Interviewer: What surface of the target does the binder cover?

Designer: The exposed edge of a beta sheet, with its neighbouring strands and loops, on a carbohydrate-binding protein from Paenibacillus. Every structure and binding outcome here is computed, and none is measured.

Interviewer: The target sequence is: MTLSGTYAGKITSPFNGVALYANNDAASFNQYYAFGTHNFSVRGASNNSSTARVDLLIGGVNAGSFYFTGTTPTVQTLTNVAHATGNQEVKLVVTTDNGSWDAYVDYIEWSQ

The starting design, a 69-residue minibinder, is: MIRERFDLATSRLVIEIDPRSFPTLEDLLAEVRELATGAAENHEVEEVVLSDDDAGVDVVRLTFRLKDR

Backbone model:
Amino acid sequence: MTLSGTYAGKITSPFNGVALYANNDAASFNQYYAFGTHNFSVRGASNNSSTARVDLLIGGVNAGSFYFTGTTPTVQTLTNVAHATGNQEVKLVVTTDNGSWDAYVDYIEWSQ
Amino acid sequence: MIRERFDLATSRLVIEIDPRSFPTLEDLLAEVRELATGAAENHEVEEVVLSDDDAGVDVVRLTFRLKDR
Repeated sequence: MTLSGTYAGKITSPFNGVALYANNDAASFNQYYAFGTHNFSVRGASNNSSTARVDLLIGGVNAGSFYFTGTTPTVQTLTNVAHATGNQEVKLVVTTDNGSWDAYVDYIEWSQ
Repeated sequence: MIRERFDLATSRLVIEIDPRSFPTLEDLLAEVRELATGAAENHEVEEVVLSDDDAGVDVVRLTFRLKDR
């Protein structure tokens, strides 16, 4: 897993995961997909009472966004997401400057 | 049911398979092979667990670690 952006880093609170603090902070890894449609779930939280948005990119294509409000971790889900097959980059990135940049991300999960 | 989870802190891929969602052992093994072959593109096998709990739920769990590249 690769962390990118100025302030992206590993965390141990509120869970063992990563923090994406600034615009374009991201976590990414390569994943092989034999099938091109999945549900995607992400467990995460905001650093504060505002809403943090985390975008999912698969092979450089925006597949949707996860929204985390408040500091209590939740699981957010995108259903029936179409995406490229083969070996693809999976990237979770903060791309907005709306005053709630601080997203904490635990894991990403997918199923058919 | 197949669920695949990537843990960002550990860079581990965990694949959980409900074997009861497959009509035959042959179908289950074919799917496990396909998933392991795809995971091998970017990951190394760490653990294979077959588990049965007291609630009668069986799970095949494959754990992989992302290759250092």

How do they meet?

Designer: The binder's first strand and the loop after it pair, backbone to backbone, with the target's Asp106, Ile108 and Trp110. Its helix reaches the target's Asn30, Tyr32 and Asn87. Each trial edits the best binder so far, the parent, and the residues an edited position contacts are always the target's.

Interviewer: The first trial makes I2F, E4V, R5I and L8H. What do those residues touch?

Designer: Ile2 grazes the target, Glu4 hydrogen-bonds to Trp110, Arg5 forms a salt bridge with Glu109, and Leu8 rests against Val18, Val105 and Asp106. Predicted affinity falls sharply, and no reliable pose emerges. Removing the salt bridge and putting polar histidine among valines could both hurt.

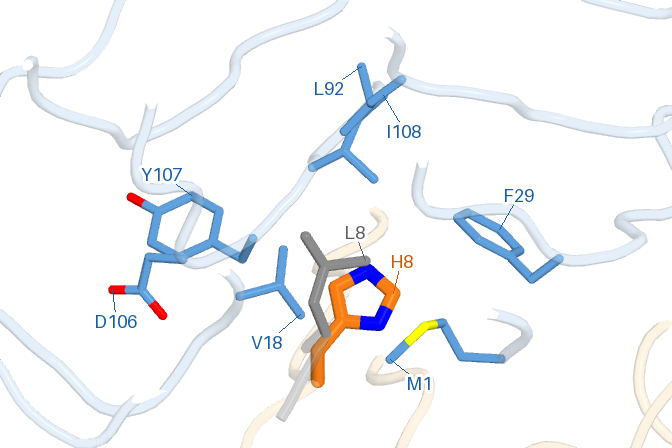
L8H, overlaid on the parent's pose near the target's Val18, Phe29 and Leu92, with the old side chain gray, the new one orange and target residues blue. The close-ups each come from a single predicted structure, whose polar contacts are dashed; the text counts only contacts that most of the models share.

Interviewer: What about R5H, L8K, E34Y and G38S?

Designer: Arg5 and Leu8 sit as before. On the helix, Glu34 has no steady partner and Gly38 skims Tyr32. This is a far poorer predicted binder, with no dependable placement. Lysine's charge probably suits the valines badly, though Arg5 is gone too.

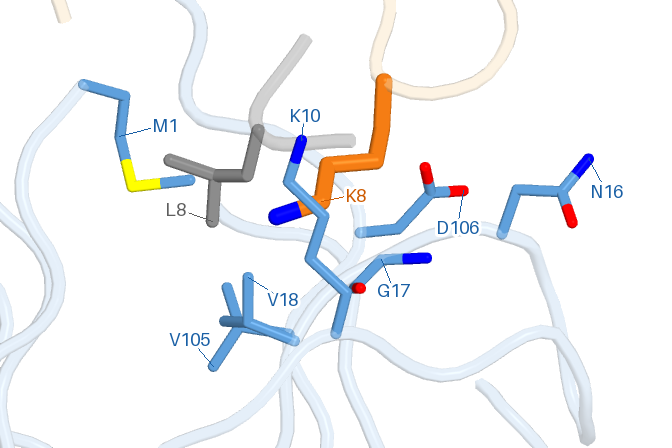
L8K, overlaid on the parent's pose near the target's Val18, Val105 and Asp106.

Interviewer: And H43F alone?

Designer: His43, in the binder's third strand, only brushes Asn30 and Gln31. The variant ranks far higher and becomes the parent. Phe43 also touches lightly, now reaching Phe29, and the binder's Glu41 settles against Asn87. Those contacts hardly explain so large a gain; perhaps the nonpolar ring steadies the binder itself.

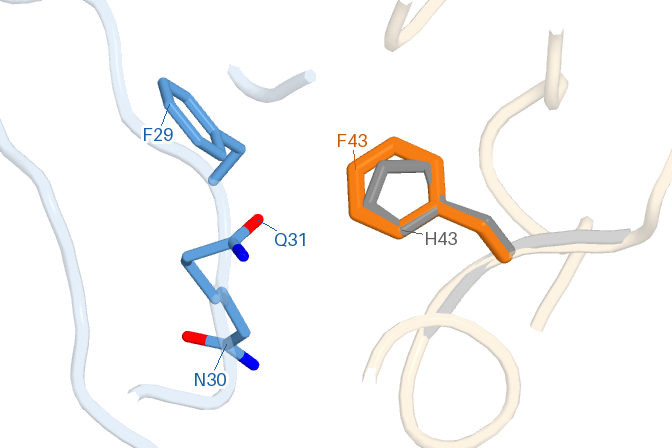
H43F beside the target's Phe29, Asn30 and Gln31.

Interviewer: Next come R3Y, F6Y, L13M and E41N.

Designer: Arg3 forms a salt bridge with Glu109, Phe6 lies against Met1, Phe29 and Trp110, Leu13 leans on Trp110, and Glu41 meets Asn87. The result scores far below the parent. Tyr3 moves to Ser111, Asn41 shifts to Tyr32, and Met13 stays on Trp110. Tyr6 hydrogen-bonds to the target's Met1 backbone, but the binder's Leu8 and Leu66 lose that methionine. The hydroxyl may disturb a nonpolar cluster, though it is not isolated.

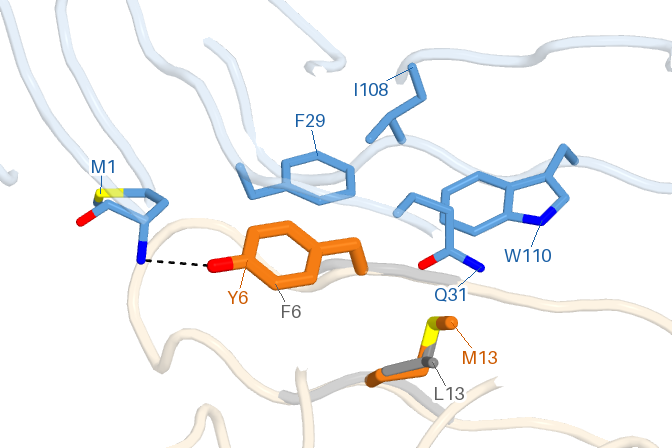
F6Y and L13M with the target's Met1, Phe29 and Trp110.

Interviewer: How do F6W, L8V, L13R and L66F fare?

Designer: Phe6, Leu8, Leu13 and Leu66 together cover the target's Met1, Val18, Phe29 and Trp110. The variant is expected to be a much weaker binder, and its position is uncertain. Resizing three nonpolar side chains and charging a fourth probably spoils the fit.

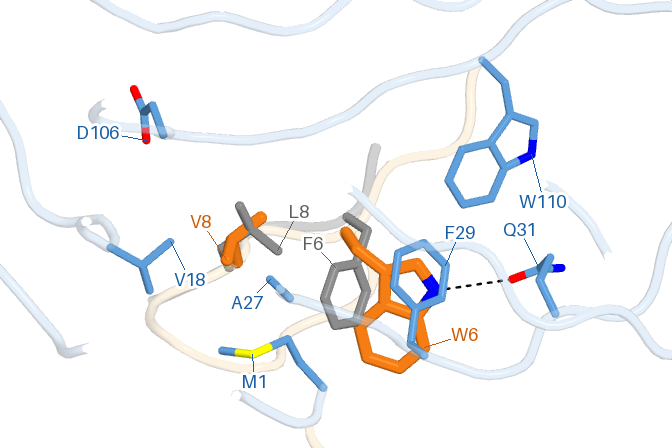
L8V and F6W near the target's Val18, Phe29 and Trp110.

Interviewer: What does E4F do by itself?

Designer: Glu4 packs against Trp110 and bonds to it through both backbone and side chain. Predicted affinity holds about level, so the parent stays. Phe4 keeps the backbone bond and lies across Trp110 and Gln112, while the binder's Ile2 pairs with Gln112. These gains may just offset the lost side-chain bond.

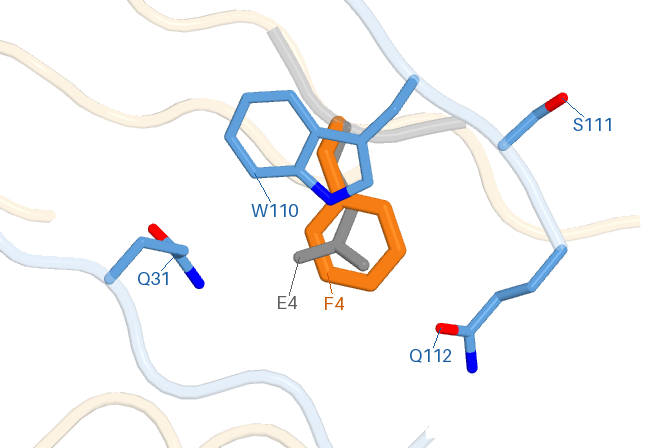
E4F beside the target's Trp110 and Gln112.

Interviewer: And I2Y, R3T, L13F and L66M?

Designer: Ile2 skims the end of the target's strand, Arg3 pairs with Glu109, Leu13 touches Trp110, and Leu66 touches the target's Met1. The design ranks about even and is not kept. Tyr2 hydrogen-bonds to Gln112 and Phe13 adds Gln31, but Met66 makes little contact, and both salt bridges to Glu109 disappear, including Arg5's. Gains and losses may cancel.

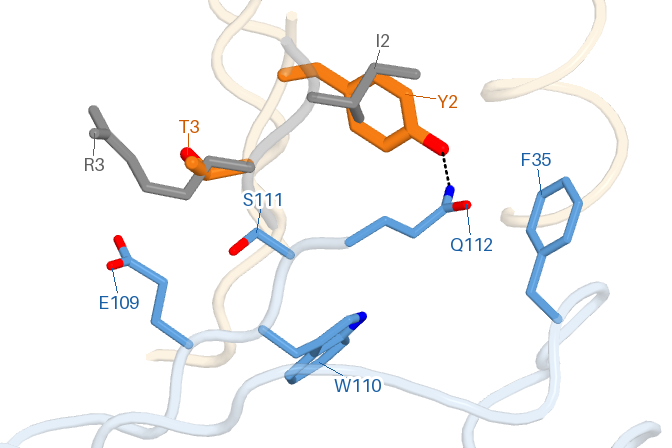
R3T and I2Y near the target's Glu109, Trp110 and Gln112.

Interviewer: What about L13M alone?

Designer: Leu13, in the second strand, sits against Trp110. The edit gives a poorer predicted binder. Met13 touches the same tryptophan, so the contacts leave this unexplained. A more flexible chain may fit the ring less snugly.

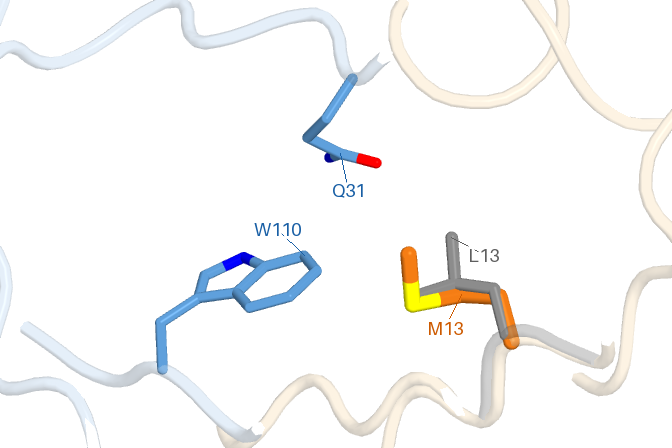
L13M beside the target's Gln31 and Trp110.

Interviewer: Then R3L, L8F, A9G and E41Q?

Designer: Arg3 holds Glu109, Leu8 covers Met1 and the valines, Ala9 touches Asn16 and bonds to Lys10 through the backbone, and Glu41 meets Asn87. The variant scores level with the parent, which stays. Phe8 reaches further, adding Ala27, Phe29, Leu92, Tyr107 and Ile108, a largely nonpolar pocket. However, Leu3 cannot form a salt bridge, Gly9 loses the Lys10 bond, and Gln41 moves to Tyr32, possibly offsetting any benefit.

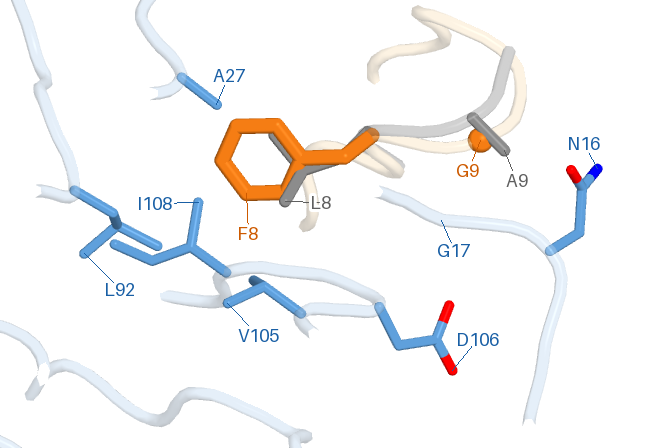
L8F and A9G among the target's Asn16, Ala27, Leu92 and Ile108.

Interviewer: What happens with L8K, E41D, N42R and F43I?

Designer: Leu8 sits at that pocket, Glu41 touches Asn87, Asn42 hydrogen-bonds to Asn30 and Asn87, and Phe43 brushes Phe29. Predicted affinity falls steeply, leaving no trustworthy pose. Lysine again faces a greasy surface, but replacing Asn42 or Phe43 could also be costly.

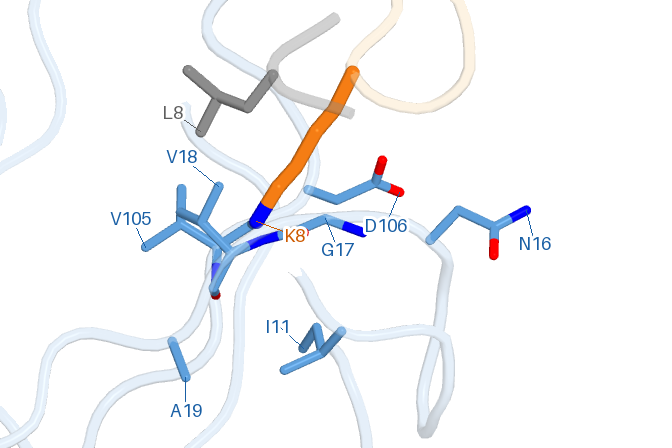
L8K, overlaid on the parent's pose near the target's Gly17, Val18 and Val105.

Interviewer: And R3T, E4R, L8F and S11R?

Designer: Arg3 pairs with Glu109, Glu4 bonds to Trp110, Leu8 lies on the valines, and Ser11 grazes the target's Met1. This combination ranks lower. Phe8 fills the pocket and Arg11 reaches Met1, but Thr3 leaves Glu109 and Arg4 lacks the side-chain bond to Trp110. The binder also loses contacts with Lys10 and Asn87. Filling the pocket seems insufficient against these losses.

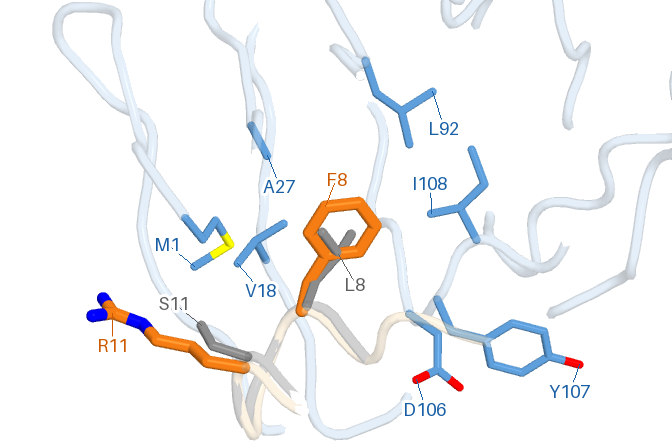
L8F and S11R with the target's Met1, Val18 and Leu92.

Interviewer: How about E4F, D7S, L8F and A39Q?

Designer: Glu4 and Leu8 sit as before, Asp7 lies near the like-charged Asp106, and Ala39 on the helix has no steady partner. This is expected to be a stronger binder, and it becomes the parent. Phe4 covers Trp110 and Gln112, Ser7 removes the like charge, Phe8 occupies the pocket, and Gln39 hydrogen-bonds to Gln31. The binder's Ile2 bonds to Gln112 and Glu41 to Asn87, though Phe6 leaves Trp110. Less repulsion and fuller packing plausibly combine, but no edit can take sole credit.

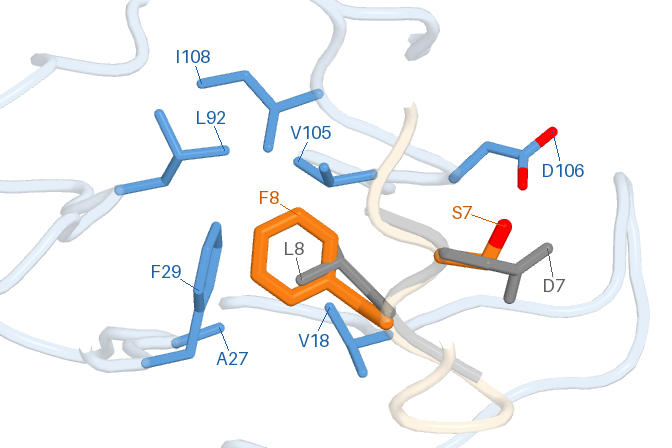
L8F and D7S with the target's Phe29, Leu92, Asp106 and Ile108.

Interviewer: From there, F4K, L13V, N42H and L66V?

Designer: Phe4 and Leu13 rest on Trp110, Asn42 meets Asn30 and Asn87, and Leu66 touches the target's Met1. The variant ranks far lower. Lys4 gives up Gln112 and both valines barely reach the target, although His42 keeps the Asn87 bond. The binder's Ile2 loses its backbone pairing and Arg3 its salt bridge. Thinner nonpolar packing is a likely contributor.

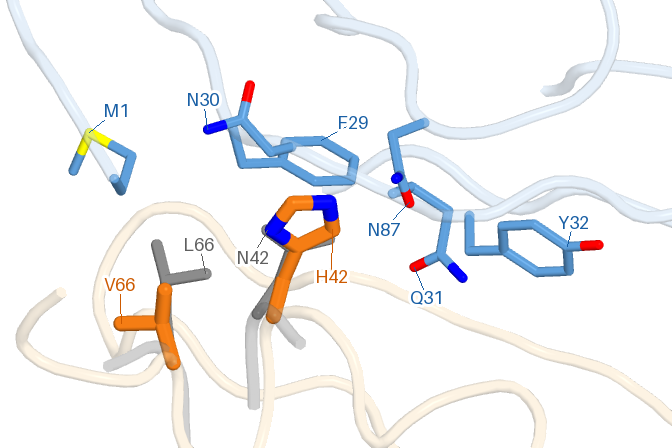
N42H and L66V near the target's Met1, Asn30 and Asn87.

Interviewer: What of A9G, S11R, F22Y and E41D?

Designer: Ala9 meets Lys10, Asn16 and Gly17, Ser11 bonds to the target's Met1 backbone, Phe22 has no steady contact, and Glu41 bonds to Asn87. Predicted affinity is essentially unchanged, and the parent stays. Gly9 touches only lightly, Arg11 lies on Met1 near the like-charged Lys10, and Tyr22 and Asp41 have no steady partners. The lost bonds appear dispensable here.

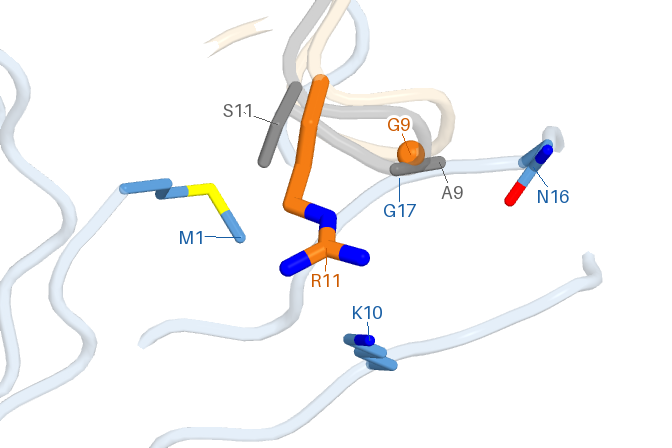
A9G and S11R near the target's Met1, Lys10 and Asn16.

Interviewer: And F4E, R5K, F43Y and R69N?

Designer: Phe4 covers Trp110 and Gln112, Arg5 packs against Tyr107 and pairs with Glu109, Phe43 touches lightly, and Arg69 has no steady partner. The design scores below the parent. Glu4, Tyr43 and Asn69 hydrogen-bond to Trp110, Gln31 and Thr2 respectively. Yet neither Lys5 nor Arg3 forms a salt bridge, and Ile2's pairing goes. The loosened strand may outweigh the new bonds.

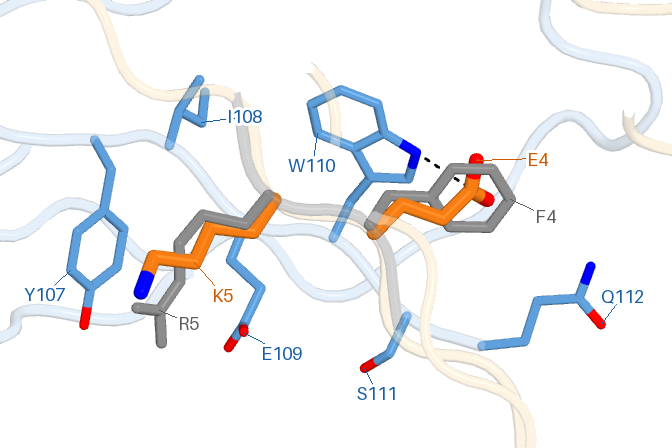
F4E and R5K along the target's Tyr107, Glu109, Trp110 and Gln112.

Interviewer: What does S11R do alone?

Designer: Ser11 hydrogen-bonds to the backbone of the target's Met1. The variant ranks alongside the parent and is not kept. Arg11 packs against that methionine instead, while the binder's Glu41 loses packing with Asn87. Position 11 seems to accept either kind of contact.

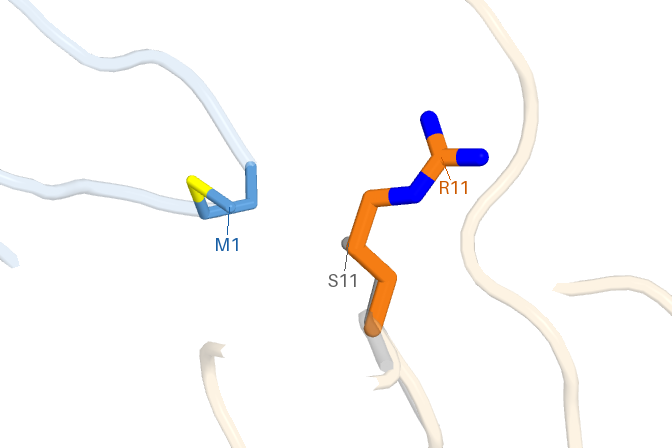
S11R beside the target's Met1.

Interviewer: And R3T, A9G, G38E and L62M?

Designer: Arg3 pairs with Glu109, Ala9 meets Lys10, Asn16 and Gly17, Gly38 skims Tyr32, and Leu62, in the fourth strand, has no steady contact. Predicted affinity rises, and these edits are carried forward. Glu38 now packs against Tyr32, while Thr3 and Gly9 touch only faintly and Met62 stays clear. Arg5 still pairs with Glu109. The added helix contact may help, but it is not isolated.

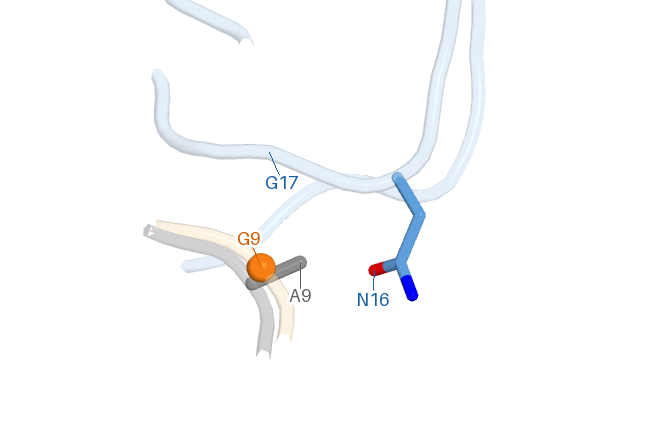
A9G beside the target's Asn16 and Gly17.

Interviewer: Which design is best overall?

Designer: That last one, a far better predicted binder than the start, with a confidently modelled interface. It carries R3T, E4F, D7S, L8F, A9G, G38E, A39Q, H43F and L62M.

Its sequence is: MITFRFSFGTSRLVIEIDPRSFPTLEDLLAEVRELATEQAENFEVEEVVLSDDDAGVDVVRMTFRLKDR

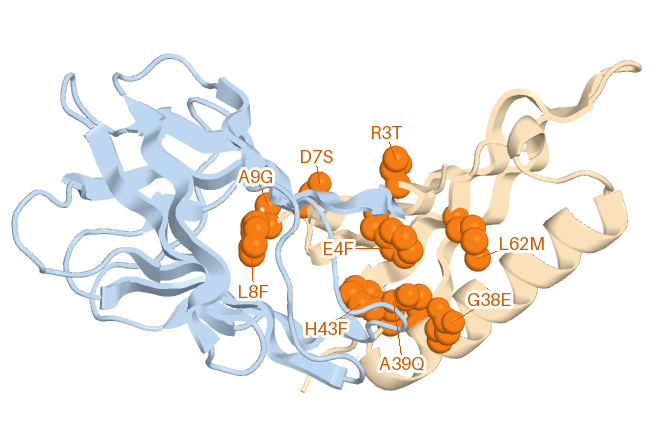
The final complex, with the target pale blue, the binder pale orange and side chains that differ from the start as orange spheres.

Interviewer: So what does this target want from a binder?

Designer: The predictions favor backbone pairing from binder positions 2, 4, 6 and 8 to the target's Gln112, Trp110, Ile108 and Asp106. Nonpolar side chains back this up: Phe8 in the pocket, Phe6 and Leu66 on the target's Met1 and Phe29, and Leu13 on Trp110, where position 4 accepts phenylalanine or glutamate. Arg5 supplies the salt bridge to Glu109, and neutral Ser7 avoids repelling Asp106. On the helix, Glu38 covers Tyr32, while polar Gln39, Glu41 and Asn42 meet Gln31, Asn87 and Asn30. Phe43 gives the clearest single gain despite its light contact, and positions 3, 9 and 11 look tolerant.

The predictions argue against methionine at 13 and, on the weaker evidence of combined edits, against polar, charged or smaller residues at 8, replacing Arg5 or Phe6, and shortening Leu13 or Leu66.